Target, a DUF4124 domain-containing protein from Leptospira: MHLTRGIFLFFLGFAATTYLSAEPTTYQYLDGNGNRFLVSGDSKKTIQYIPITAEQSSSGTYSGGDPVTKIINEKEYSVLADYFNKALDQKKIRIQNRVKGSGFVSVQGKKKQGYILDGSSVEKKELESYLFFLIGRIQ

Starting design, an 81-residue minibinder: DEEEDLESPEGFLLLFHRMYTRMRNNNEPYRAIVRKAKELFKEHKKKYGKGDDEEDEEFQNVARQLQELLQQLEELEEEEE

The predicted pose of the binder on its target:
Amino acid sequence: MHLTRGIFLFFLGFAATTYLSAEPTTYQYLDGNGNRFLVSGDSKKTIQYIPITAEQSSSGTYSGGDPVTKIINEKEYSVLADYFNKALDQKKIRIQNRVKGSGFVSVQGKKKQGYILDGSSVEKKELESYLFFLIGRIQ
Amino acid sequence: DEEEDLESPEGFLLLFHRMYTRMRNNNEPYRAIVRKAKELFKEHKKKYGKGDDEEDEEFQNVARQLQELLQQLEELEEEEE
Repeated sequence: MHLTRGIFLFFLGFAATTYLSAEPTTYQYLDGNGNRFLVSGDSKKTIQYIPITAEQSSSGTYSGGDPVTKIINEKEYSVLADYFNKALDQKKIRIQNRVKGSGFVSVQGKKKQGYILDGSSVEKKELESYLFFLIGRIQ
Repeated sequence: DEEEDLESPEGFLLLFHRMYTRMRNNNEPYRAIVRKAKELFKEHKKKYGKGDDEEDEEFQNVARQLQELLQQLEELEEEEE
């Protein structure tokens, strides 16, 4: 009797876990100053800007400004995802070391990739520009 | 994506970004970019700002964002000059 009840509870756990197993796509961008963007592809599309503070910066005086969290519409997300995927797919712009002006781009979800991108590359510049643009900043 | 987004207020934000990116890649001065941005803002207001729905939340959100971006461009223009 107890063994059968234990199996039943185990199967209920499986069903709940299976129902919650989907992992949404999350994009991340870290600029050369240490400012971070997180973009969620969940049911509500969001962009989160997590700036470096002066205390965290190597100079002790640089700040990335105020944090931002906002919902973006489906068109904005689609364009942003295209920028991310173009940047992730371009092997020729990958570099080995974080240098001033470089950017770190990554994706997590069904695949997990991350690369440091050359700061002069068009793909990095356009992605970074659009990310800041979406939070109301010209860079 | 597709240019059909020029049929909506939020499509002007994408158009603005594409204009900005193109002009910066061509090393155009900020004064030229400000001029184009002002033209784009006028067109947005002309197309969406005079109808019965000018109080539309989407129009107001886009207009506010364009204004904020334009202000920043004007500051860059001043620094350039």

The site on the target is mostly helical, with K75, E76, V79 and Y83 in one stretch and E126, S129, Y130, F133 and L134 in another. Strand residue K70 and loop residues N73, G136, R137 and I138 complete it.

The binder starts with L13, F16 and H17 of helix 2 against target F133, while L69, Q72 and L73 of helix 4 cover the target's 136–138 loop. All structures and binding outcomes here are computed, not measured. Changes always refer to the binder, and each design is compared with the baseline, the best design so far.

## Design 1

D1S/L13Y/L69H is flagged for a large drop in predicted affinity. D1 has no steady contact, but L13 and L69 both pack on target F133, and L69 also covers G136 through I138. More polar rings may fit poorly here, though the model finds no reliable pose to check.

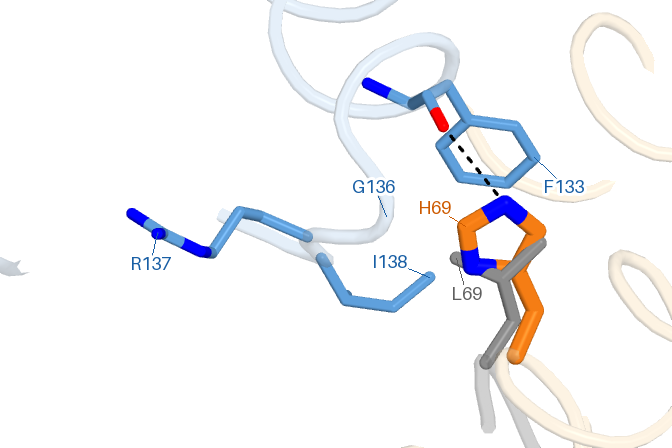
L69H beside target F133, G136, R137 and I138, with the old side chain gray, the new one orange and target residues blue. In every panel, a dashed line is a polar contact in that particular model; a bond that most other predictions lack is treated as absent in the text.

## Design 2

D5Y/F16V/Q65W seems to hurt predicted binding. It gives up D5's salt bridge to target K75, shrinks the side chain that F16 lays on F133, and puts a bulky ring where Q65 grazes K70. The placement is uncertain, and any of these could be responsible.

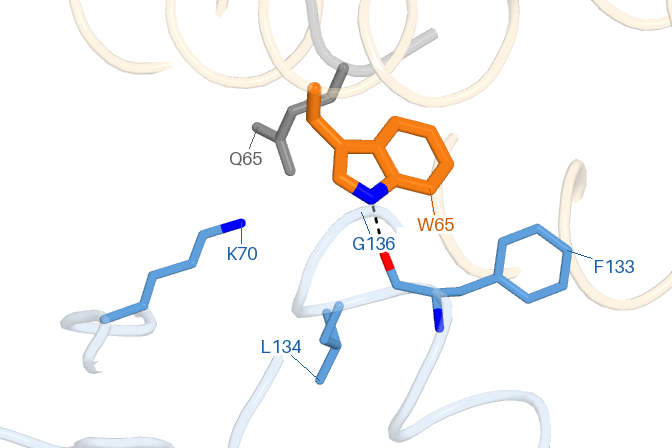
Q65W with target K70, F133, L134 and G136.

## Design 3

The F16I/L73I/L76I variant is predicted to perform far worse than the baseline. Originally F16 meets target F133, L73 rests on I138 and L76 brushes it. Isoleucine keeps them hydrophobic but branches near the backbone, which may disturb helical packing. No dependable pose emerges.

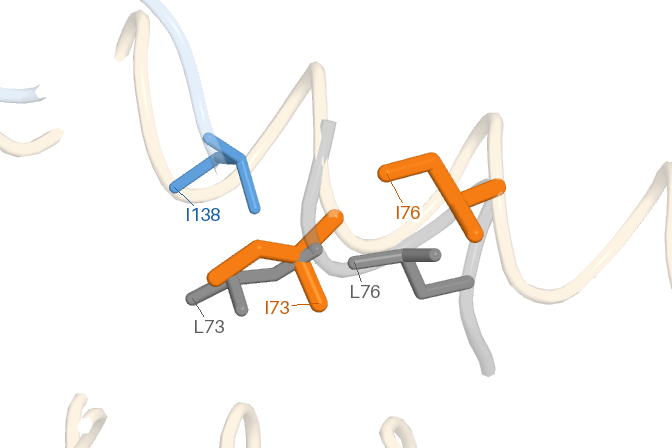
L73I and L76I with target I138.

## Design 4

L13T/F16M/L76V greatly weakens modelled binding and leaves the docking unresolved. Two side chains on target F133 change together, one becoming polar and the other flexible, while the light touch on I138 comes from a residue now shortened. Their effects cannot be separated.

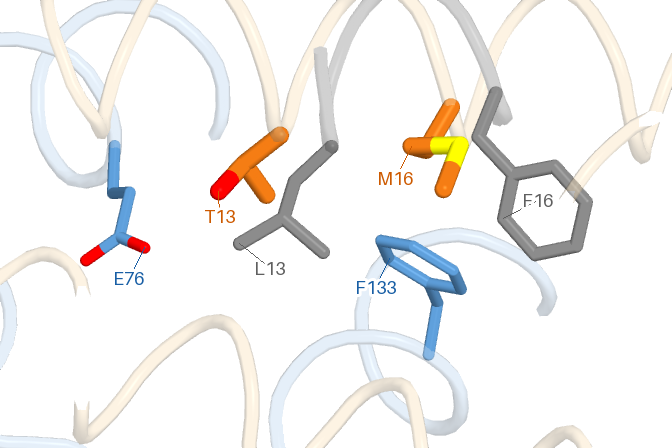
L13T and F16M with target E76 and F133.

## Design 5

With E10I/L13R/L14K, predicted affinity falls sharply. E10 only skims target N73, but L13 and L14 pack on F133 and V79. Burying positive charges against those nonpolar side chains is probably costly, although there is no trustworthy pose to confirm it.

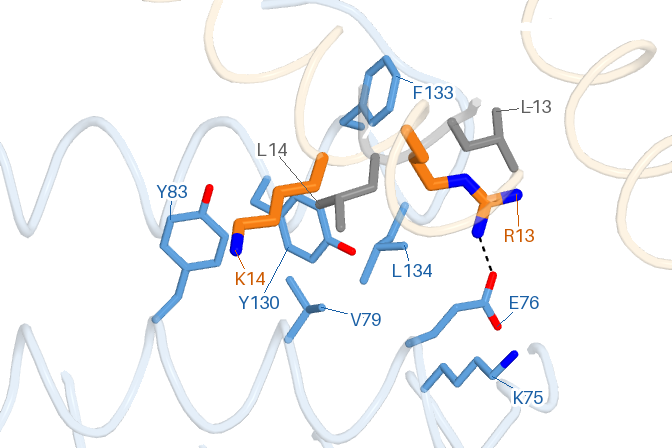
L13R and L14K with target K75, E76, V79, Y83, Y130, F133 and L134.

## Design 6

E10T/L13A/E68N appears to help binding a great deal in the model, and becomes the baseline. Where E10 hardly reached target N73, T10 hydrogen-bonds to it and packs on K75 and E76. A13 still touches F133, and N68, unlike the glutamate, bonds to the G136 backbone.

Binder L14 also gains target Y130, and Q65 bonds to the F133 backbone. Smaller side chains may let the helices settle closer, but the credit belongs to the set.

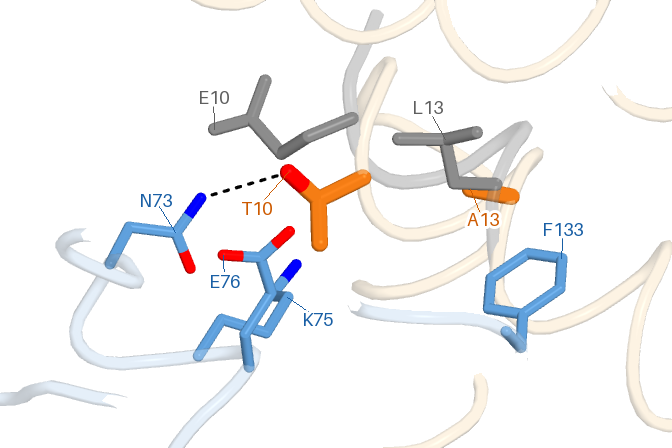
E10T and L13A with target N73, K75, E76 and F133.

## Design 7

E4N/F16M/R18I does far worse than the baseline in the prediction, with no settled pose. E4 and R18 are marginal, just reaching target K75 and Y83. Losing F16's ring on F133 may matter, but so may removing two charges.

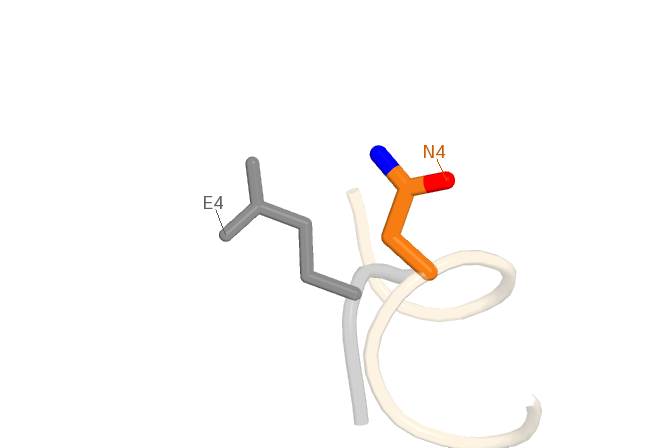
E4N, laid onto the earlier design's pose, with no target residue close enough to draw.

## Design 8

L14I/L69F is expected to weaken binding severely. In the baseline, L14 lies against target V79 and Y130, and L69 spans F133 and the loop. Both anchors stay hydrophobic but change shape, and without a credible pose neither can be singled out.

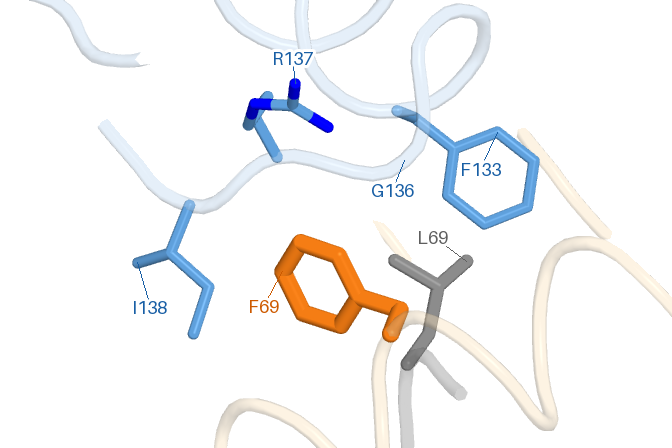
L69F with target F133, G136, R137 and I138.

## Design 9

A13F/L14I sends predicted affinity steeply down. F13 loses alanine's contact with target F133, and I14 keeps V79 but drops Y130. Although binder H17 gains a hydrogen bond to Y83, T10 leaves K75 and Q65 loses the F133 backbone. The ring may be too large for its place.

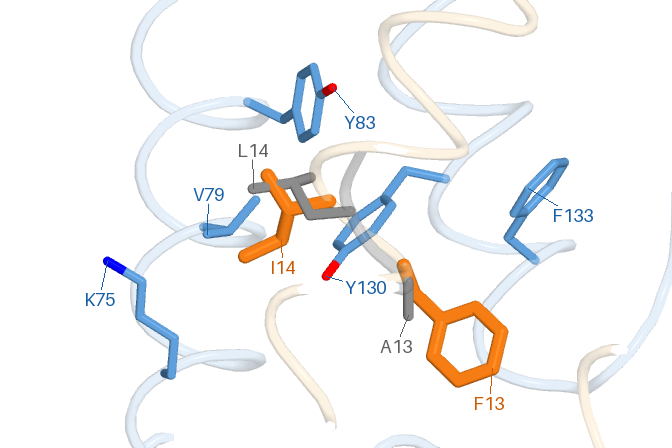
L14I and A13F with target K75, V79, Y83, Y130 and F133.

## Design 10

F16H/N25D looks very harmful to modelled binding. N25 has no regular partner on the target, while F16 packs on F133, where a polar imidazole may be a poor substitute. That remains an inference, since the variant cannot be placed with confidence.

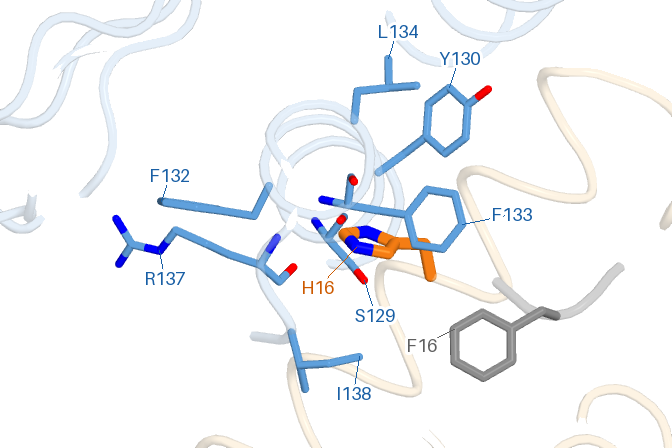
F16H, laid onto the earlier design's pose, with target S129, Y130, F132, F133, L134, R137 and I138.

## Design 11

D5L/A13Y/V34L is predicted to fall far short of the baseline. L5 forfeits the salt bridge to target K75, Y13 loses F133, and position 34 stays outside the interface. Binder H17 and Y20 pick up contacts, but L14 leaves Y130 and Q72 leaves R137. Again a ring at 13 seems to unsettle the fit.

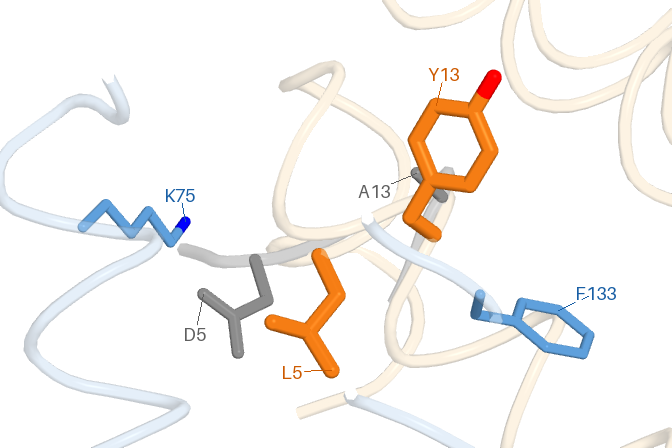
A13Y and D5L with target K75 and F133.

## Design 12

A13L/L73I weakens computed binding. I73 still packs on target I138, but the restored leucine only grazes E76, F133 and L134, where alanine sat against F133. Binder Q65 trades its F133 backbone bond for one to K70. This supports a small residue at 13, though L73I may contribute.

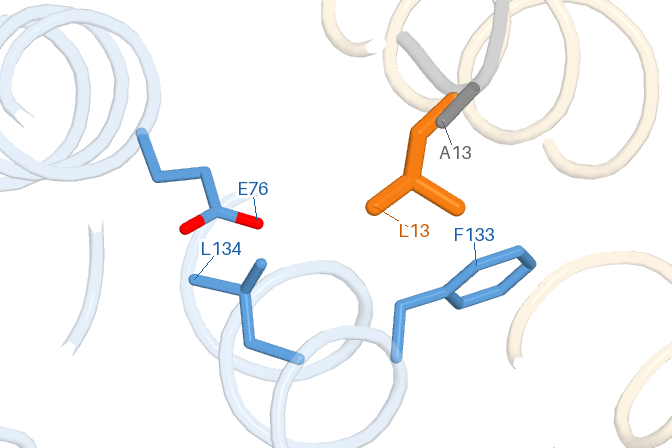
A13L with target E76, F133 and L134.

## Design 13

For H17Y/Q72R/L76A, predicted affinity is far lower, and the pose shifts. Y17 still packs on target F133 but loses histidine's hydrogen bonds to S129 and the Y130 backbone. R72 merely brushes G136, whereas glutamine bonded to the G136 and I138 backbones, and A76 no longer reaches I138. Those polar contacts probably help hold both helices in register.

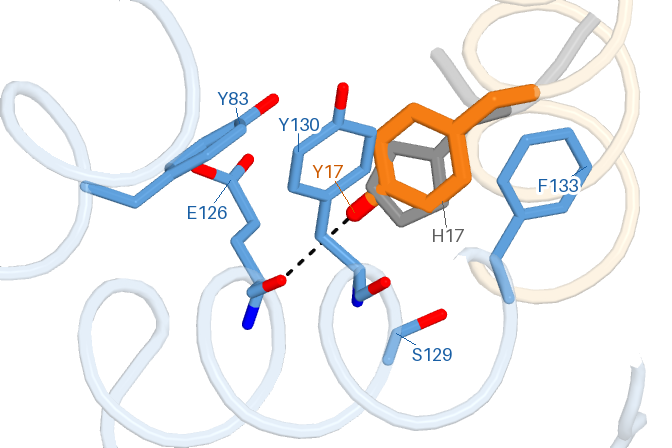
H17Y with target Y83, E126, S129, Y130 and F133.

## Design 14

T21L/H44L/E79A seems to help predicted binding and is carried forward. T21 only skirted target S129, while L21 packs on E126, presumably against the nonpolar part of its side chain. Binder positions 44 and 79 make no steady target contact before or after, though indirect effects remain possible.

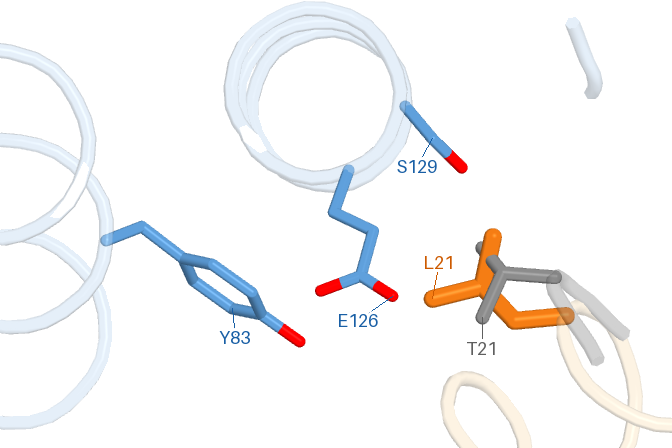
T21L with target Y83, E126 and S129.

## Design 15

D5R/L21A/L69F performs far below the new baseline in the model. Position 5 is now out of contact with either side chain. A21 loses target E126, and F69 keeps F133, R137 and I138 but misses G136. Binder L14 also leaves K75, and Y20 loses a backbone bond to target Q139. Shortening 21 plausibly explains part of the drop.

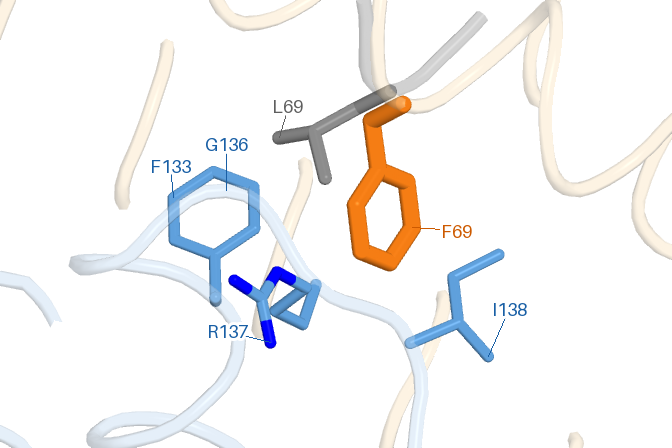
L69F beside target F133, G136, R137 and I138.

## Design 16

T10Y/F16L/L21T markedly weakens predicted binding. Y10 still touches target N73 and E76, but loses the N73 hydrogen bond and the K75 contact. T21 scarcely reaches E126, while L16 continues to pack on F133. The visible losses point toward positions 10 and 21.

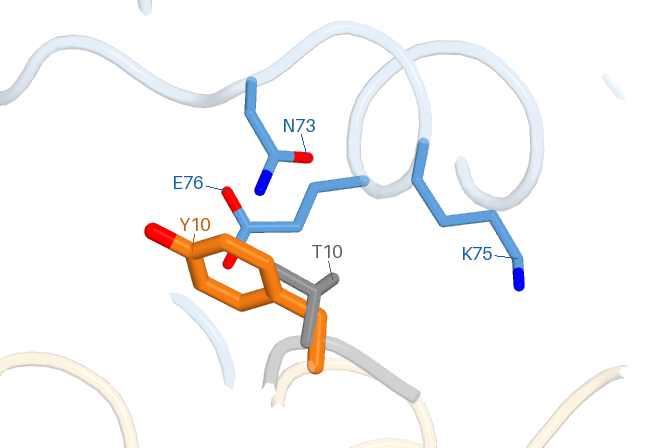
T10Y with target N73, K75 and E76.

## Design 17

E4A/A37S/L66F brings a large fall in computed affinity, with no convincing pose. E4 is at the fringe near target K75, and A37 is away from the interface. L66 packs on F133, so a ring there may crowd it, though serine could also destabilize helix 3.

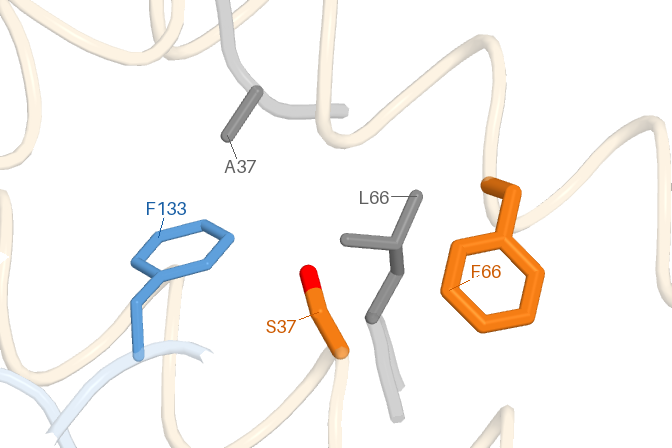
L66F and A37S, laid onto the earlier design's pose, with target F133.

## Design 18

F16M/L21R/L73M appears to hurt predicted binding badly. The original residues pack on target F133, E126 and I138 respectively, and all become long, flexible chains. Arginine might be expected to pair with E126, but no reliable pose shows it doing so.

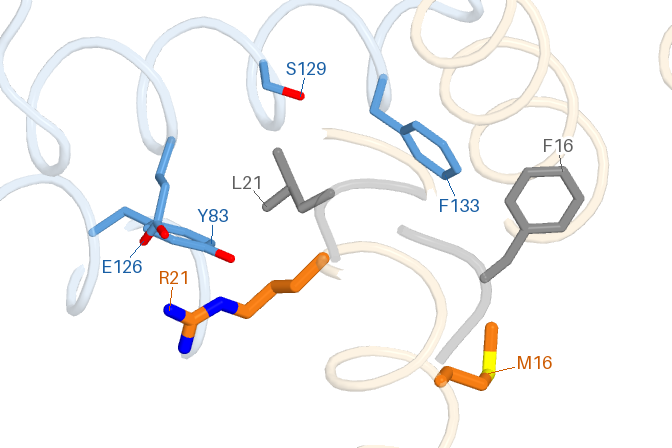
L21R and F16M, laid onto the earlier design's pose, with target Y83, E126, S129 and F133.

## Design 19

F16L/L69F is predicted to outperform the baseline and is kept. L16 barely contacts target F133, while F69 retains all of leucine's partners and adds a backbone-to-backbone hydrogen bond with G136. Binder Q65 gains L134 and L76 gains I138. N68 swaps its G136 bond for packing, and Y20 lets go of I138 and Q139.

Both changes appeared separately in much poorer designs, with other companions. Perhaps the smaller residue at 16 makes room for the ring at 69, but neither is tested alone.

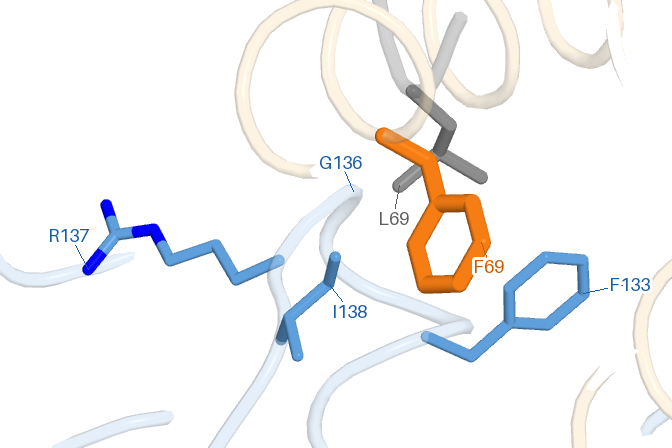
L69F with target F133 and loop residues G136, R137 and I138.

## The final design

Design 19 is the best overall and is predicted to bind far better than the start, with a confidently modelled interface. It carries E10T/L13A/F16L/T21L/H44L/E68N/L69F/E79A.

Final sequence: DEEEDLESPTGFALLLHRMYLRMRNNNEPYRAIVRKAKELFKELKKKYGKGDDEEDEEFQNVARQLQNFLQQLEELEEAEE

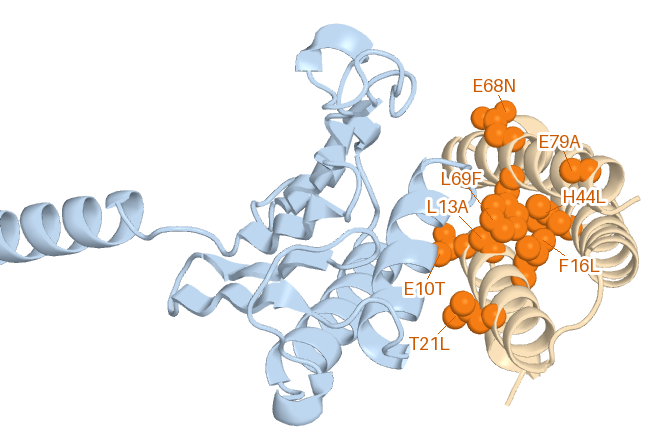
The final complex, with the target pale blue, the binder pale orange and side chains that differ from the start as orange spheres.

## What this target wants

The predictions favor a close hydrophobic fit around target F133, supplied by binder A13, H17, L66 and F69. Position 13 does best as alanine, and phenylalanine at 69 is favored only alongside leucine at 16. Leucines suit position 14 against target V79 and Y130, position 21 against E126, and positions 73 and 76 against I138.

Around that core they favor compact, neutral hydrogen-bonding side chains: binder T10 for target N73, H17 for S129, Q65 for K70 and the F133 backbone, and Q72 for the I138 backbone.

They argue against rings at binder positions 10, 13 and 66, positive charges at 13 and 14, shortening L21, and replacing H17 or Q72 with larger residues. Since every design combines changes, these preferences are inferences, and neighboring positions are best chosen together.